# Substitutions in a nanobody against an HTH asnC-type domain-containing protein

An aspartate on a helix is the most distinctive residue of this site on the target, an HTH asnC-type domain-containing protein from Bacillales. Its carboxylate and its backbone both offer partners for hydrogen bonds, with hydrophobic and charged side chains nearby. The binder is a nanobody (VHH). All structures here are computed, and the effects on binding are predicted from them rather than measured.

Target sequence: MKIDDIDHLILQQLQVDARVSMRELAKKVNLSAPSVTERVKRLESAGIIEEYTIKLNKKKLGLPVACIVELTIKNGQYPRFQQFIAEYPYAEFCYRIAGQACYVLKLQLPDLSMLESFINDVMPLATTVSHVVLSEVKIKNILPSEQR

Starting nanobody: QVQLQESGGGLVQAGGSLRLSCTTSGFTDSIKAMSWFRQAPGEEREFVGAIILITESLYYADSVKGRFTISRDNAKNTFYLQMNSLKTEDTAVYYCAAGEVAYSGDFTPETMDYWGQGTQVTVSS

Folding the sequences together gives this model.
Amino acid sequence: MKIDDIDHLILQQLQVDARVSMRELAKKVNLSAPSVTERVKRLESAGIIEEYTIKLNKKKLGLPVACIVELTIKNGQYPRFQQFIAEYPYAEFCYRIAGQACYVLKLQLPDLSMLESFINDVMPLATTVSHVVLSEVKIKNILPSEQR
Amino acid sequence: QVQLQESGGGLVQAGGSLRLSCTTSGFTDSIKAMSWFRQAPGEEREFVGAIILITESLYYADSVKGRFTISRDNAKNTFYLQMNSLKTEDTAVYYCAAGEVAYSGDFTPETMDYWGQGTQVTVSS
């Protein structure tokens, strides 16, 4: 499926405010509400819009410590680690990577003692290198406009 | 149905050893951890040790580190607590427990979903 300039604008508006009504979105893209609704449904059906969700301020929820962890699997224990991390409640993401480490993951924790607990939980399966996050650089993260 | 049954308790002299067994049945994939707790008369249940099943990581209370060892025999569906260098303060009813919690930060009586009936361990001076 190819997306056109109107589809781009719709996606950009939804990234700014996913709660925008179809009527308001229609005004912003200069289309009728039924036409915008059809386009949004098409973008959802095509999998271009994957999901609607919320972003949480984890610091205000008692999870102020962010840590990036590089993880190297011991003895081919990839499936056991994958099963463990998939249900670990403090993991935000986990990527298999190329390079010296096998995975890079992010933990959002209540304190540093929980980082030690995580390291101990995975120690039979993996070694880790942990990077405590000092601050976050905010990025715009809006779909680029199609340029000519 | 998840069932846990402890055995192996008894009377032992201080400095002695005892091995507790916990026979398990009816486990589902939702069971993530096995643990031992103990309770002396008039006290709350106290954490003794645990294993995270998928990672096999082991945890022990400070009071028992170096003296107690947890192990498993999956073929027999049995979870063990080997207790060495026993002290009179180790006297308690010992319980095995199973939980749906997969990490070490939550080993409390409130986080365990299934309990055995307990077995008495008495350490004499």

Numbering runs sequentially along each chain and follows no antibody scheme. The aspartate is target Asp121, and in the starting design it forms hydrogen bonds with binder Thr55, Ser57 and Tyr59 in the CDR2 loop and Ser104 in CDR3. Binder Ile52 and Ile54 rest against target Phe84, while binder Tyr103 covers the target loop from Tyr88 to Tyr90. Salt bridges join binder Lys32 to target Glu87 and binder Glu56 to target Arg80.

Each candidate is made from, and compared with, the best design so far, called the parent.

## Glu56→Asp and Ala102→Gly

Predicted binding strength for the Glu56→Asp, Ala102→Gly candidate is higher than for the starting design. In CDR2, the shorter aspartate keeps the salt bridge to target Arg80. In CDR3, glycine only grazes target Phe84, as alanine did. These similar contacts do not reveal which substitution matters, and both pass into the new parent.

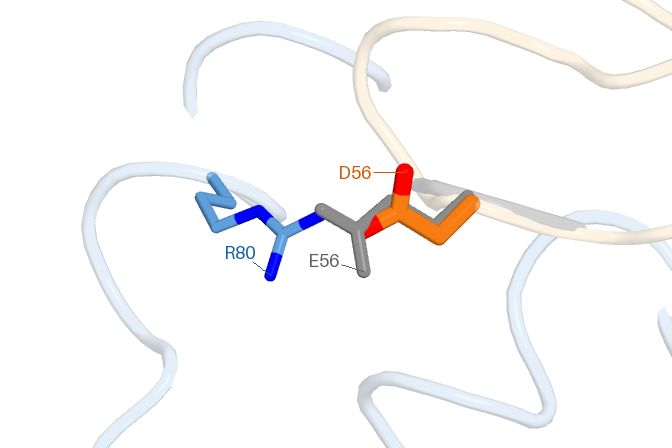
Glu56→Asp beside target Arg80, with the old side chain in gray, the new one in orange and the target in blue. Each close-up shows one of several predicted models, with close polar atoms joined by dashes; a bond that most other predictions lack is treated as absent in the text.

## Thr55→Arg and Ser104→Gly

Carrying Thr55→Arg and Ser104→Gly, the binder is predicted to be severely impaired in binding. In the parent, Thr55 nestles against target Phe84, Asp121 and Leu125 and bonds to the Asp121 backbone, while Ser104 hydrogen-bonds to Asp121 through both side chain and backbone. The candidate cannot be placed reliably on the target. Arginine may be too bulky and glycine lacks the hydroxyl, so either could be responsible.

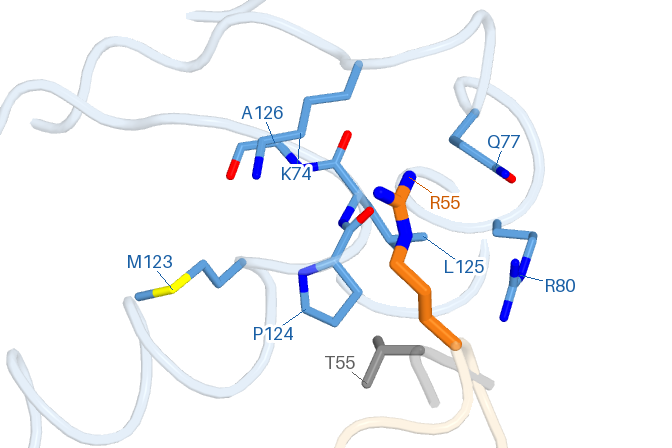
Thr55→Arg laid onto the parent's pose, near target Arg80, Pro124 and Leu125.

## Ile54→Glu and Thr55→Ser

With Ile54→Glu and Thr55→Ser applied in CDR2, binding is expected to be greatly reduced. The parent's Ile54 lies against target Gln83 and Phe84, and its backbone bonds to target Arg80. No dependable pose emerges for the candidate. Glutamate would bring charge to a greasy contact, and serine would lose threonine's methyl group, so both plausibly weaken the packing.

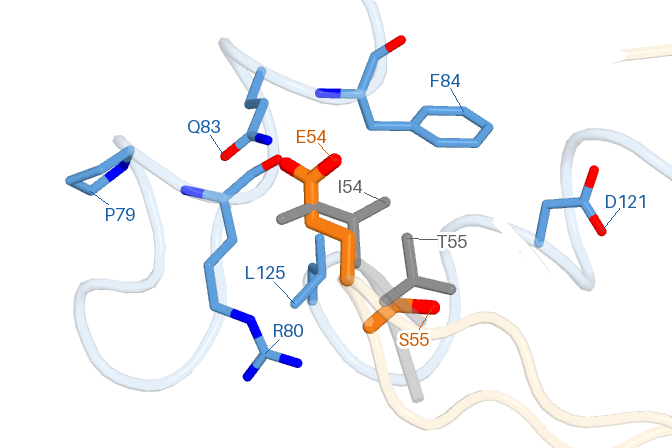
Ile54→Glu and Thr55→Ser laid onto the parent's pose, near target Arg80, Gln83, Phe84, Asp121 and Leu125.

## Tyr59→Leu and Ser104→Thr

Computed binding strength for the Tyr59→Leu, Ser104→Thr candidate is far lower than for the parent. Binder Tyr59 leans on target Asn120 and Asp121 and hydrogen-bonds to the backbone and side chain of the latter. Leucine's side chain cannot make such bonds, and threonine's added methyl may crowd the place where binder Ser104 meets Asp121. The new pose is uncertain, and the two effects cannot be separated.

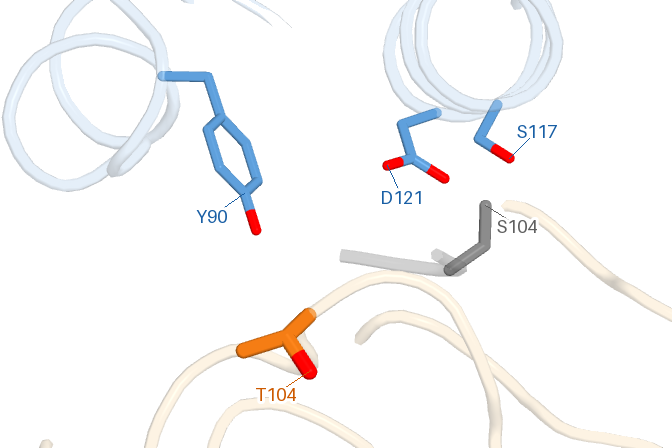
Ser104→Thr laid onto the parent's pose, with target Tyr90, Ser117 and Asp121.

## Tyr59→Lys

Carrying Tyr59→Lys alone, the binder is badly impaired in modelled binding. A positive charge might seem a natural partner for target Asp121, yet the candidate finds no convincing position on the target. A flexible lysine probably cannot replace a flat ring that packs while holding a hydroxyl in place.

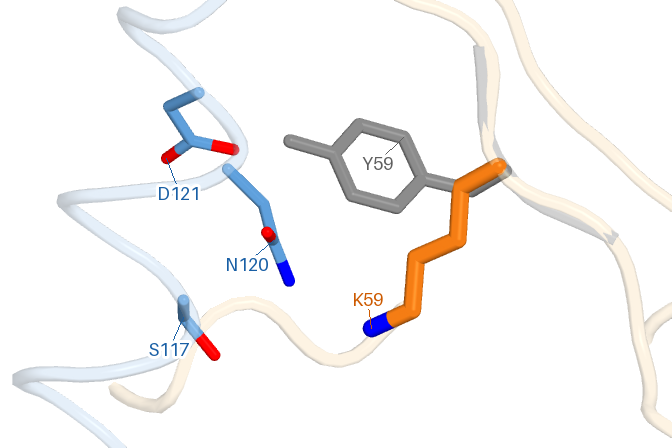
Tyr59→Lys laid onto the parent's pose, with target Ser117, Asn120 and Asp121.

## Tyr59→Asn

With Tyr59→Asn applied, predicted binding is sharply reduced. The new contacts are too uncertain to describe. Asparagine can form hydrogen bonds, but it is much shorter than tyrosine and probably cannot reproduce its reach to target Asp121 or its packing against Asn120.

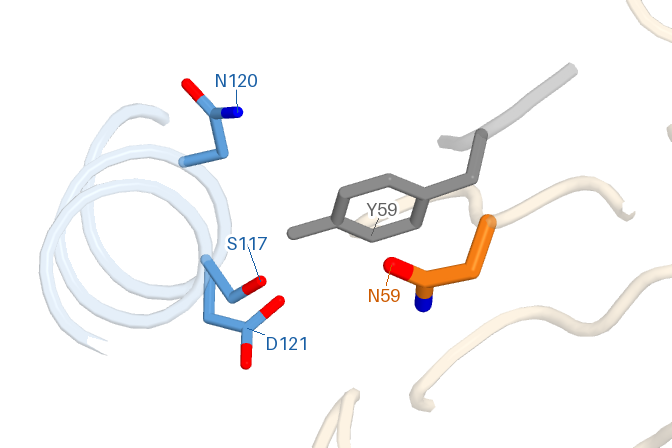
Tyr59→Asn with target Ser117, Asn120 and Asp121.

## Ser30→Lys and Asp56→Glu

Predicted binding strength for the Ser30→Lys, Asp56→Glu candidate is about level with the parent, which is retained. Position 30, in CDR1, makes no lasting contact as either residue. Glutamate keeps the salt bridge to target Arg80, although the bond from the binder's Ile54 backbone to that arginine disappears. Either acid therefore seems acceptable at position 56.

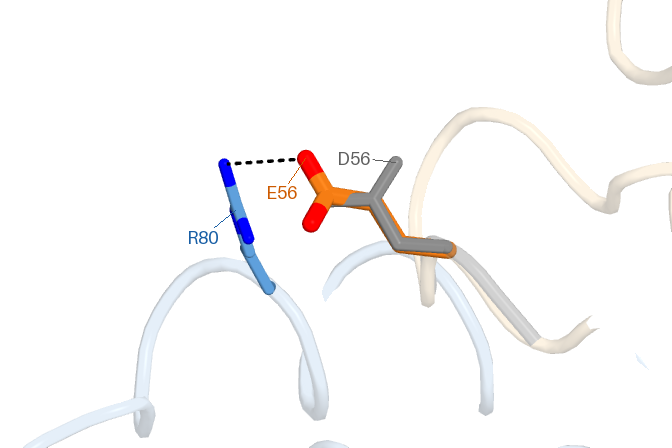
Asp56→Glu beside target Arg80.

## Tyr59→Phe

Carrying Tyr59→Phe, the binder is computed to be heavily impaired in binding. Phenylalanine keeps the ring and removes only the hydroxyl, yet even this leaves no trustworthy pose. Together with the other substitutions here, it suggests that target Asp121 needs a hydrogen-bonding group held just where tyrosine holds it.

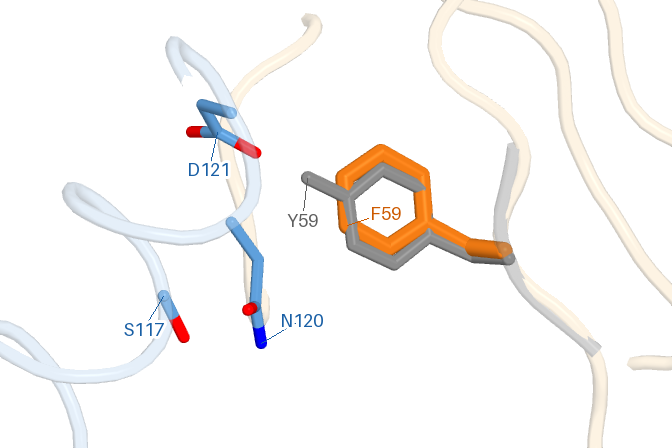
Tyr59→Phe laid onto the parent's pose, with target Ser117, Asn120 and Asp121.

## Ser57→Ala

With Ser57→Ala applied in CDR2, binding is predicted to be enhanced, and the candidate becomes the parent. Both residues sit against target Asp121 and Pro124. The hydrogen bond that serine made in the starting design is already absent before this substitution. Alanine may therefore preserve the packing while avoiding the cost of drawing an unpartnered hydroxyl out of water.

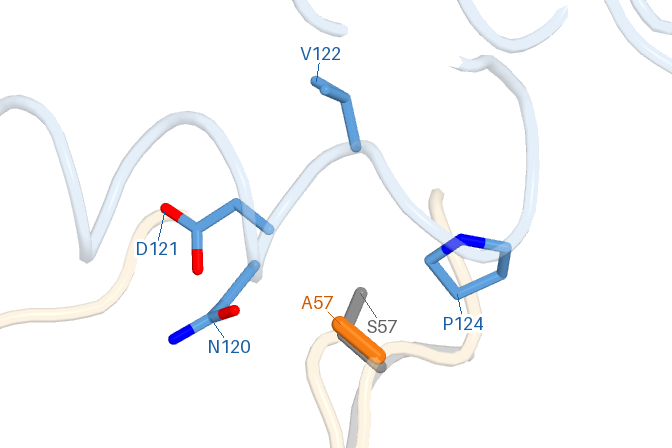
Ser57→Ala with target Asn120, Asp121, Val122 and Pro124.

## Asp56→Tyr and Ala57→Val

Modelled binding strength for the Asp56→Tyr, Ala57→Val candidate is far below the parent's. Tyrosine lacks the charge for a salt bridge to target Arg80, and branched valine may be too wide where alanine meets target Asp121 and Pro124. The pose is unresolved, and neither substitution can be blamed alone.

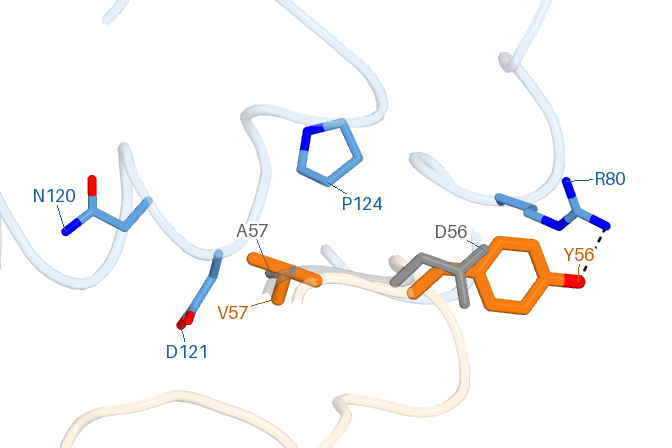
Asp56→Tyr and Ala57→Val with target Arg80, Asn120, Asp121 and Pro124.

## Asp106→Tyr

Carrying Asp106→Tyr in CDR3, the binder is improved in predicted binding, and the substitution is carried forward. Aspartate had no persistent contact with the target, and tyrosine merely brushes target Tyr90. So light a touch hardly explains the gain. A little aromatic contact may help, as may removing a negative charge from a loop that approaches the acidic Asp121.

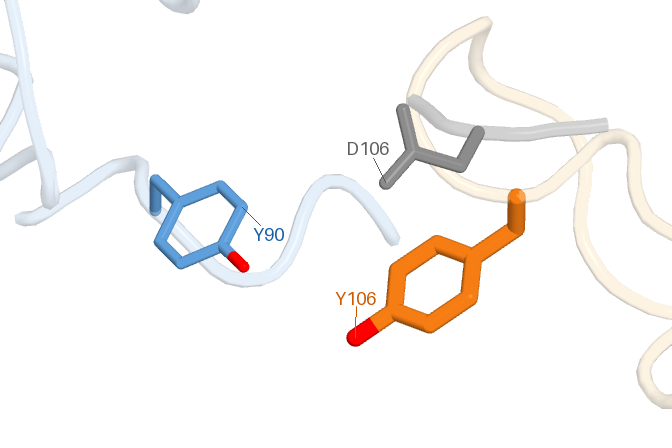
Asp106→Tyr beside target Tyr90, with the old binder laid onto the new pose.

## Thr55→Ile and Tyr103→Asn

With Thr55→Ile and Tyr103→Asn applied, computed binding is greatly reduced. Isoleucine keeps threonine's branching but has no hydroxyl to offer the backbone of target Asp121. In CDR3, asparagine removes the ring that lies on target Tyr88 and Pro89. Either loss could explain why the candidate has no well-defined pose.

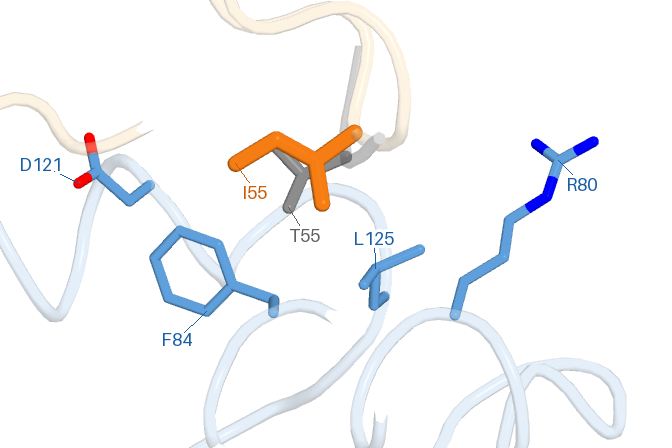
Thr55→Ile with target Arg80, Phe84, Asp121 and Leu125.

## Lys32→Ser and Thr55→Pro

Expected binding strength for the Lys32→Ser, Thr55→Pro candidate is much lower than for the parent. Serine cannot form the salt bridge from CDR1 to target Glu87. Proline lacks both a hydroxyl and a backbone NH, and may distort CDR2 where it meets target Phe84 and Asp121. With no reliable structure, the share of each remains open.

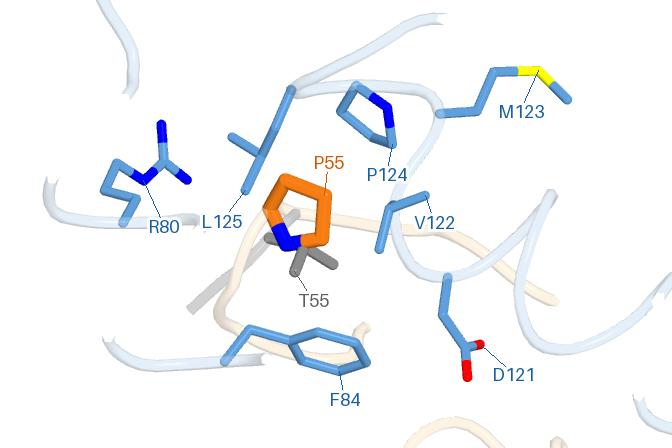
Thr55→Pro laid onto the parent's pose, near target Arg80, Phe84, Asp121 and Leu125.

## Ser104→Lys

Carrying Ser104→Lys, the binder is impaired in predicted binding. In the current parent, Ser104 hydrogen-bonds to target Ser117 and Asp121, and its backbone also bonds to Asp121. Lysine loses these bonds and simply rests against Ser117, forming no salt bridge. As at binder position 59, a well-placed hydroxyl appears to suit this aspartate better than an opposite charge does.

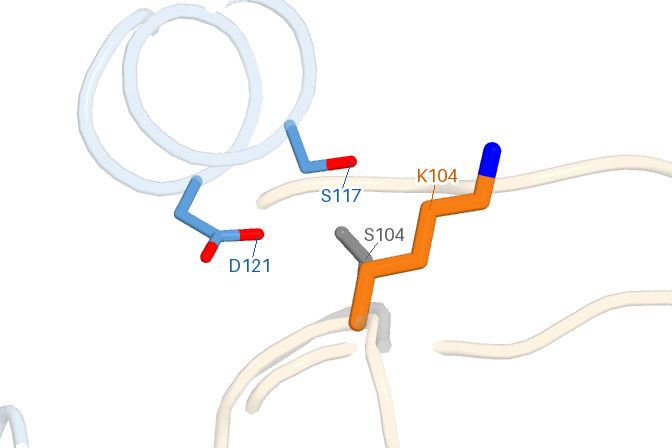
Ser104→Lys with target Ser117 and Asp121.

## Ser30→Arg

With Ser30→Arg applied, binding is expected to be roughly maintained, and the parent stays as it is. Neither residue engages the target steadily. This agrees with the earlier lysine at the same CDR1 position and suggests that it lies outside the working interface.

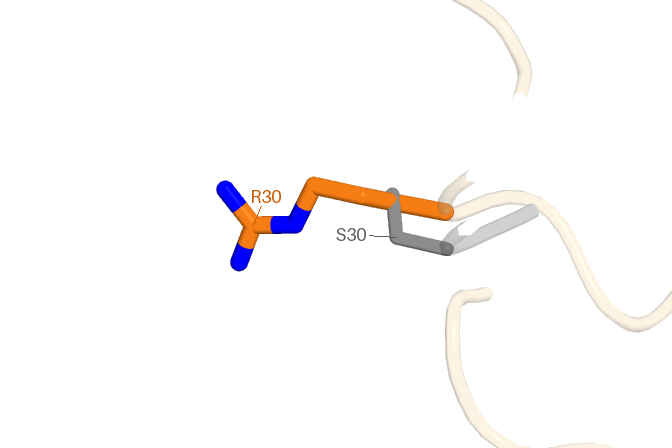
Ser30→Arg, with no target residue close enough to be drawn.

## Gly102→Leu

Predicted binding strength for the Gly102→Leu candidate is far lower than for the parent. Glycine scarcely reaches target Phe84, whereas leucine presses against Phe84, Glu87 and Tyr88. Elsewhere, binder Tyr106 gains contact with target Met114, but binder Ile52 loses its contact with target Asp121. The added bulk may shift the nanobody out of its preferred seat, so new contacts need not mean a better fit.

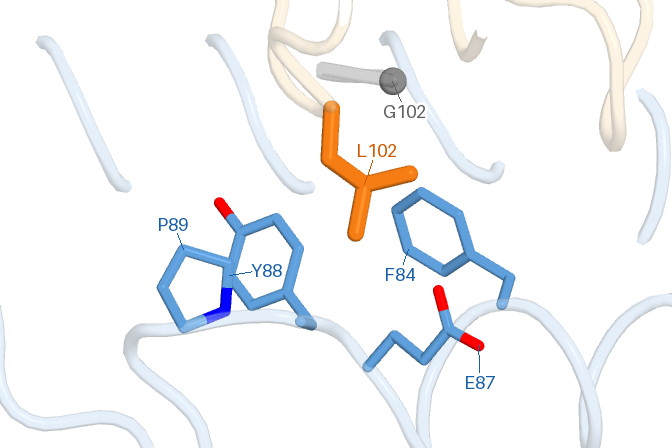
Gly102→Leu with target Phe84, Glu87, Tyr88 and Pro89.

## Ala57→Arg

Carrying Ala57→Arg, the binder is strongly impaired in modelled binding. Arginine keeps alanine's contacts with target Asp121 and Pro124, and also lies against target Asn120 and bonds to its backbone. These contacts do not explain the loss. Confining a long, charged side chain in a place suited to a methyl group may cost more than the new bond repays.

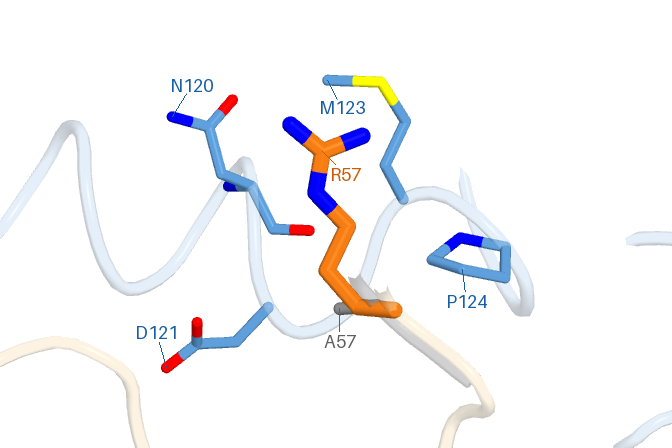
Ala57→Arg with target Asn120, Asp121, Met123 and Pro124.

## The resulting design

The best design combines Glu56→Asp, Ser57→Ala, Ala102→Gly and Asp106→Tyr. It is predicted to bind far better than the start, although confidence in its modelled interface is only moderate.

Final nanobody: QVQLQESGGGLVQAGGSLRLSCTTSGFTDSIKAMSWFRQAPGEEREFVGAIILITDALYYADSVKGRFTISRDNAKNTFYLQMNSLKTEDTAVYYCAAGEVGYSGYFTPETMDYWGQGTQVTVSS

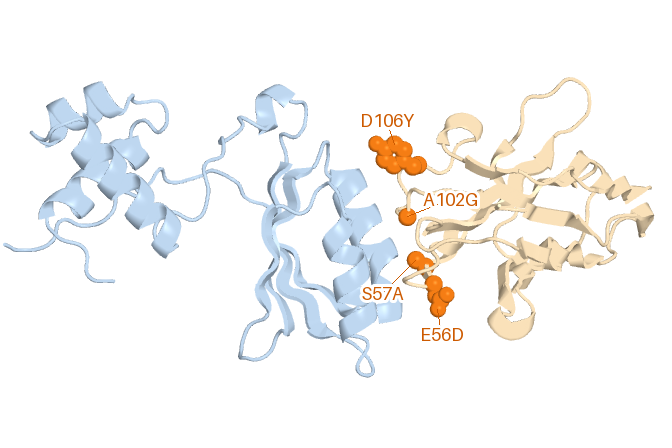
The whole final complex, with the target in pale blue, the binder in pale orange and the side chains that differ from the start as orange spheres.

## What this target wants from a binder

The predictions favor a binder that surrounds target Asp121 with neutral hydrogen-bond donors. Single substitutions support tyrosine at binder position 59, where even phenylalanine fares poorly, and serine at 104. Binder Thr55 links the aspartate to target Phe84 and Leu125 and also seems worth keeping, although it is only ever changed alongside another residue.

Around this core, the favored design sets binder Ile54 against target Phe84 and binder Tyr103 against target Tyr88 and Pro89. It pairs binder Lys32 with target Glu87, and an acid at binder position 56 with target Arg80. The evidence for these also comes from paired substitutions.

Small residues are favored at binder positions 57 and 102, where the best design has alanine and glycine. At the rim, tyrosine is preferred to aspartate at 106, while position 30 appears tolerant. The predictions argue against filling the small positions with bulky side chains, even when these add contacts, and against exchanging the hydroxyls that bond to target Asp121 for positive charges.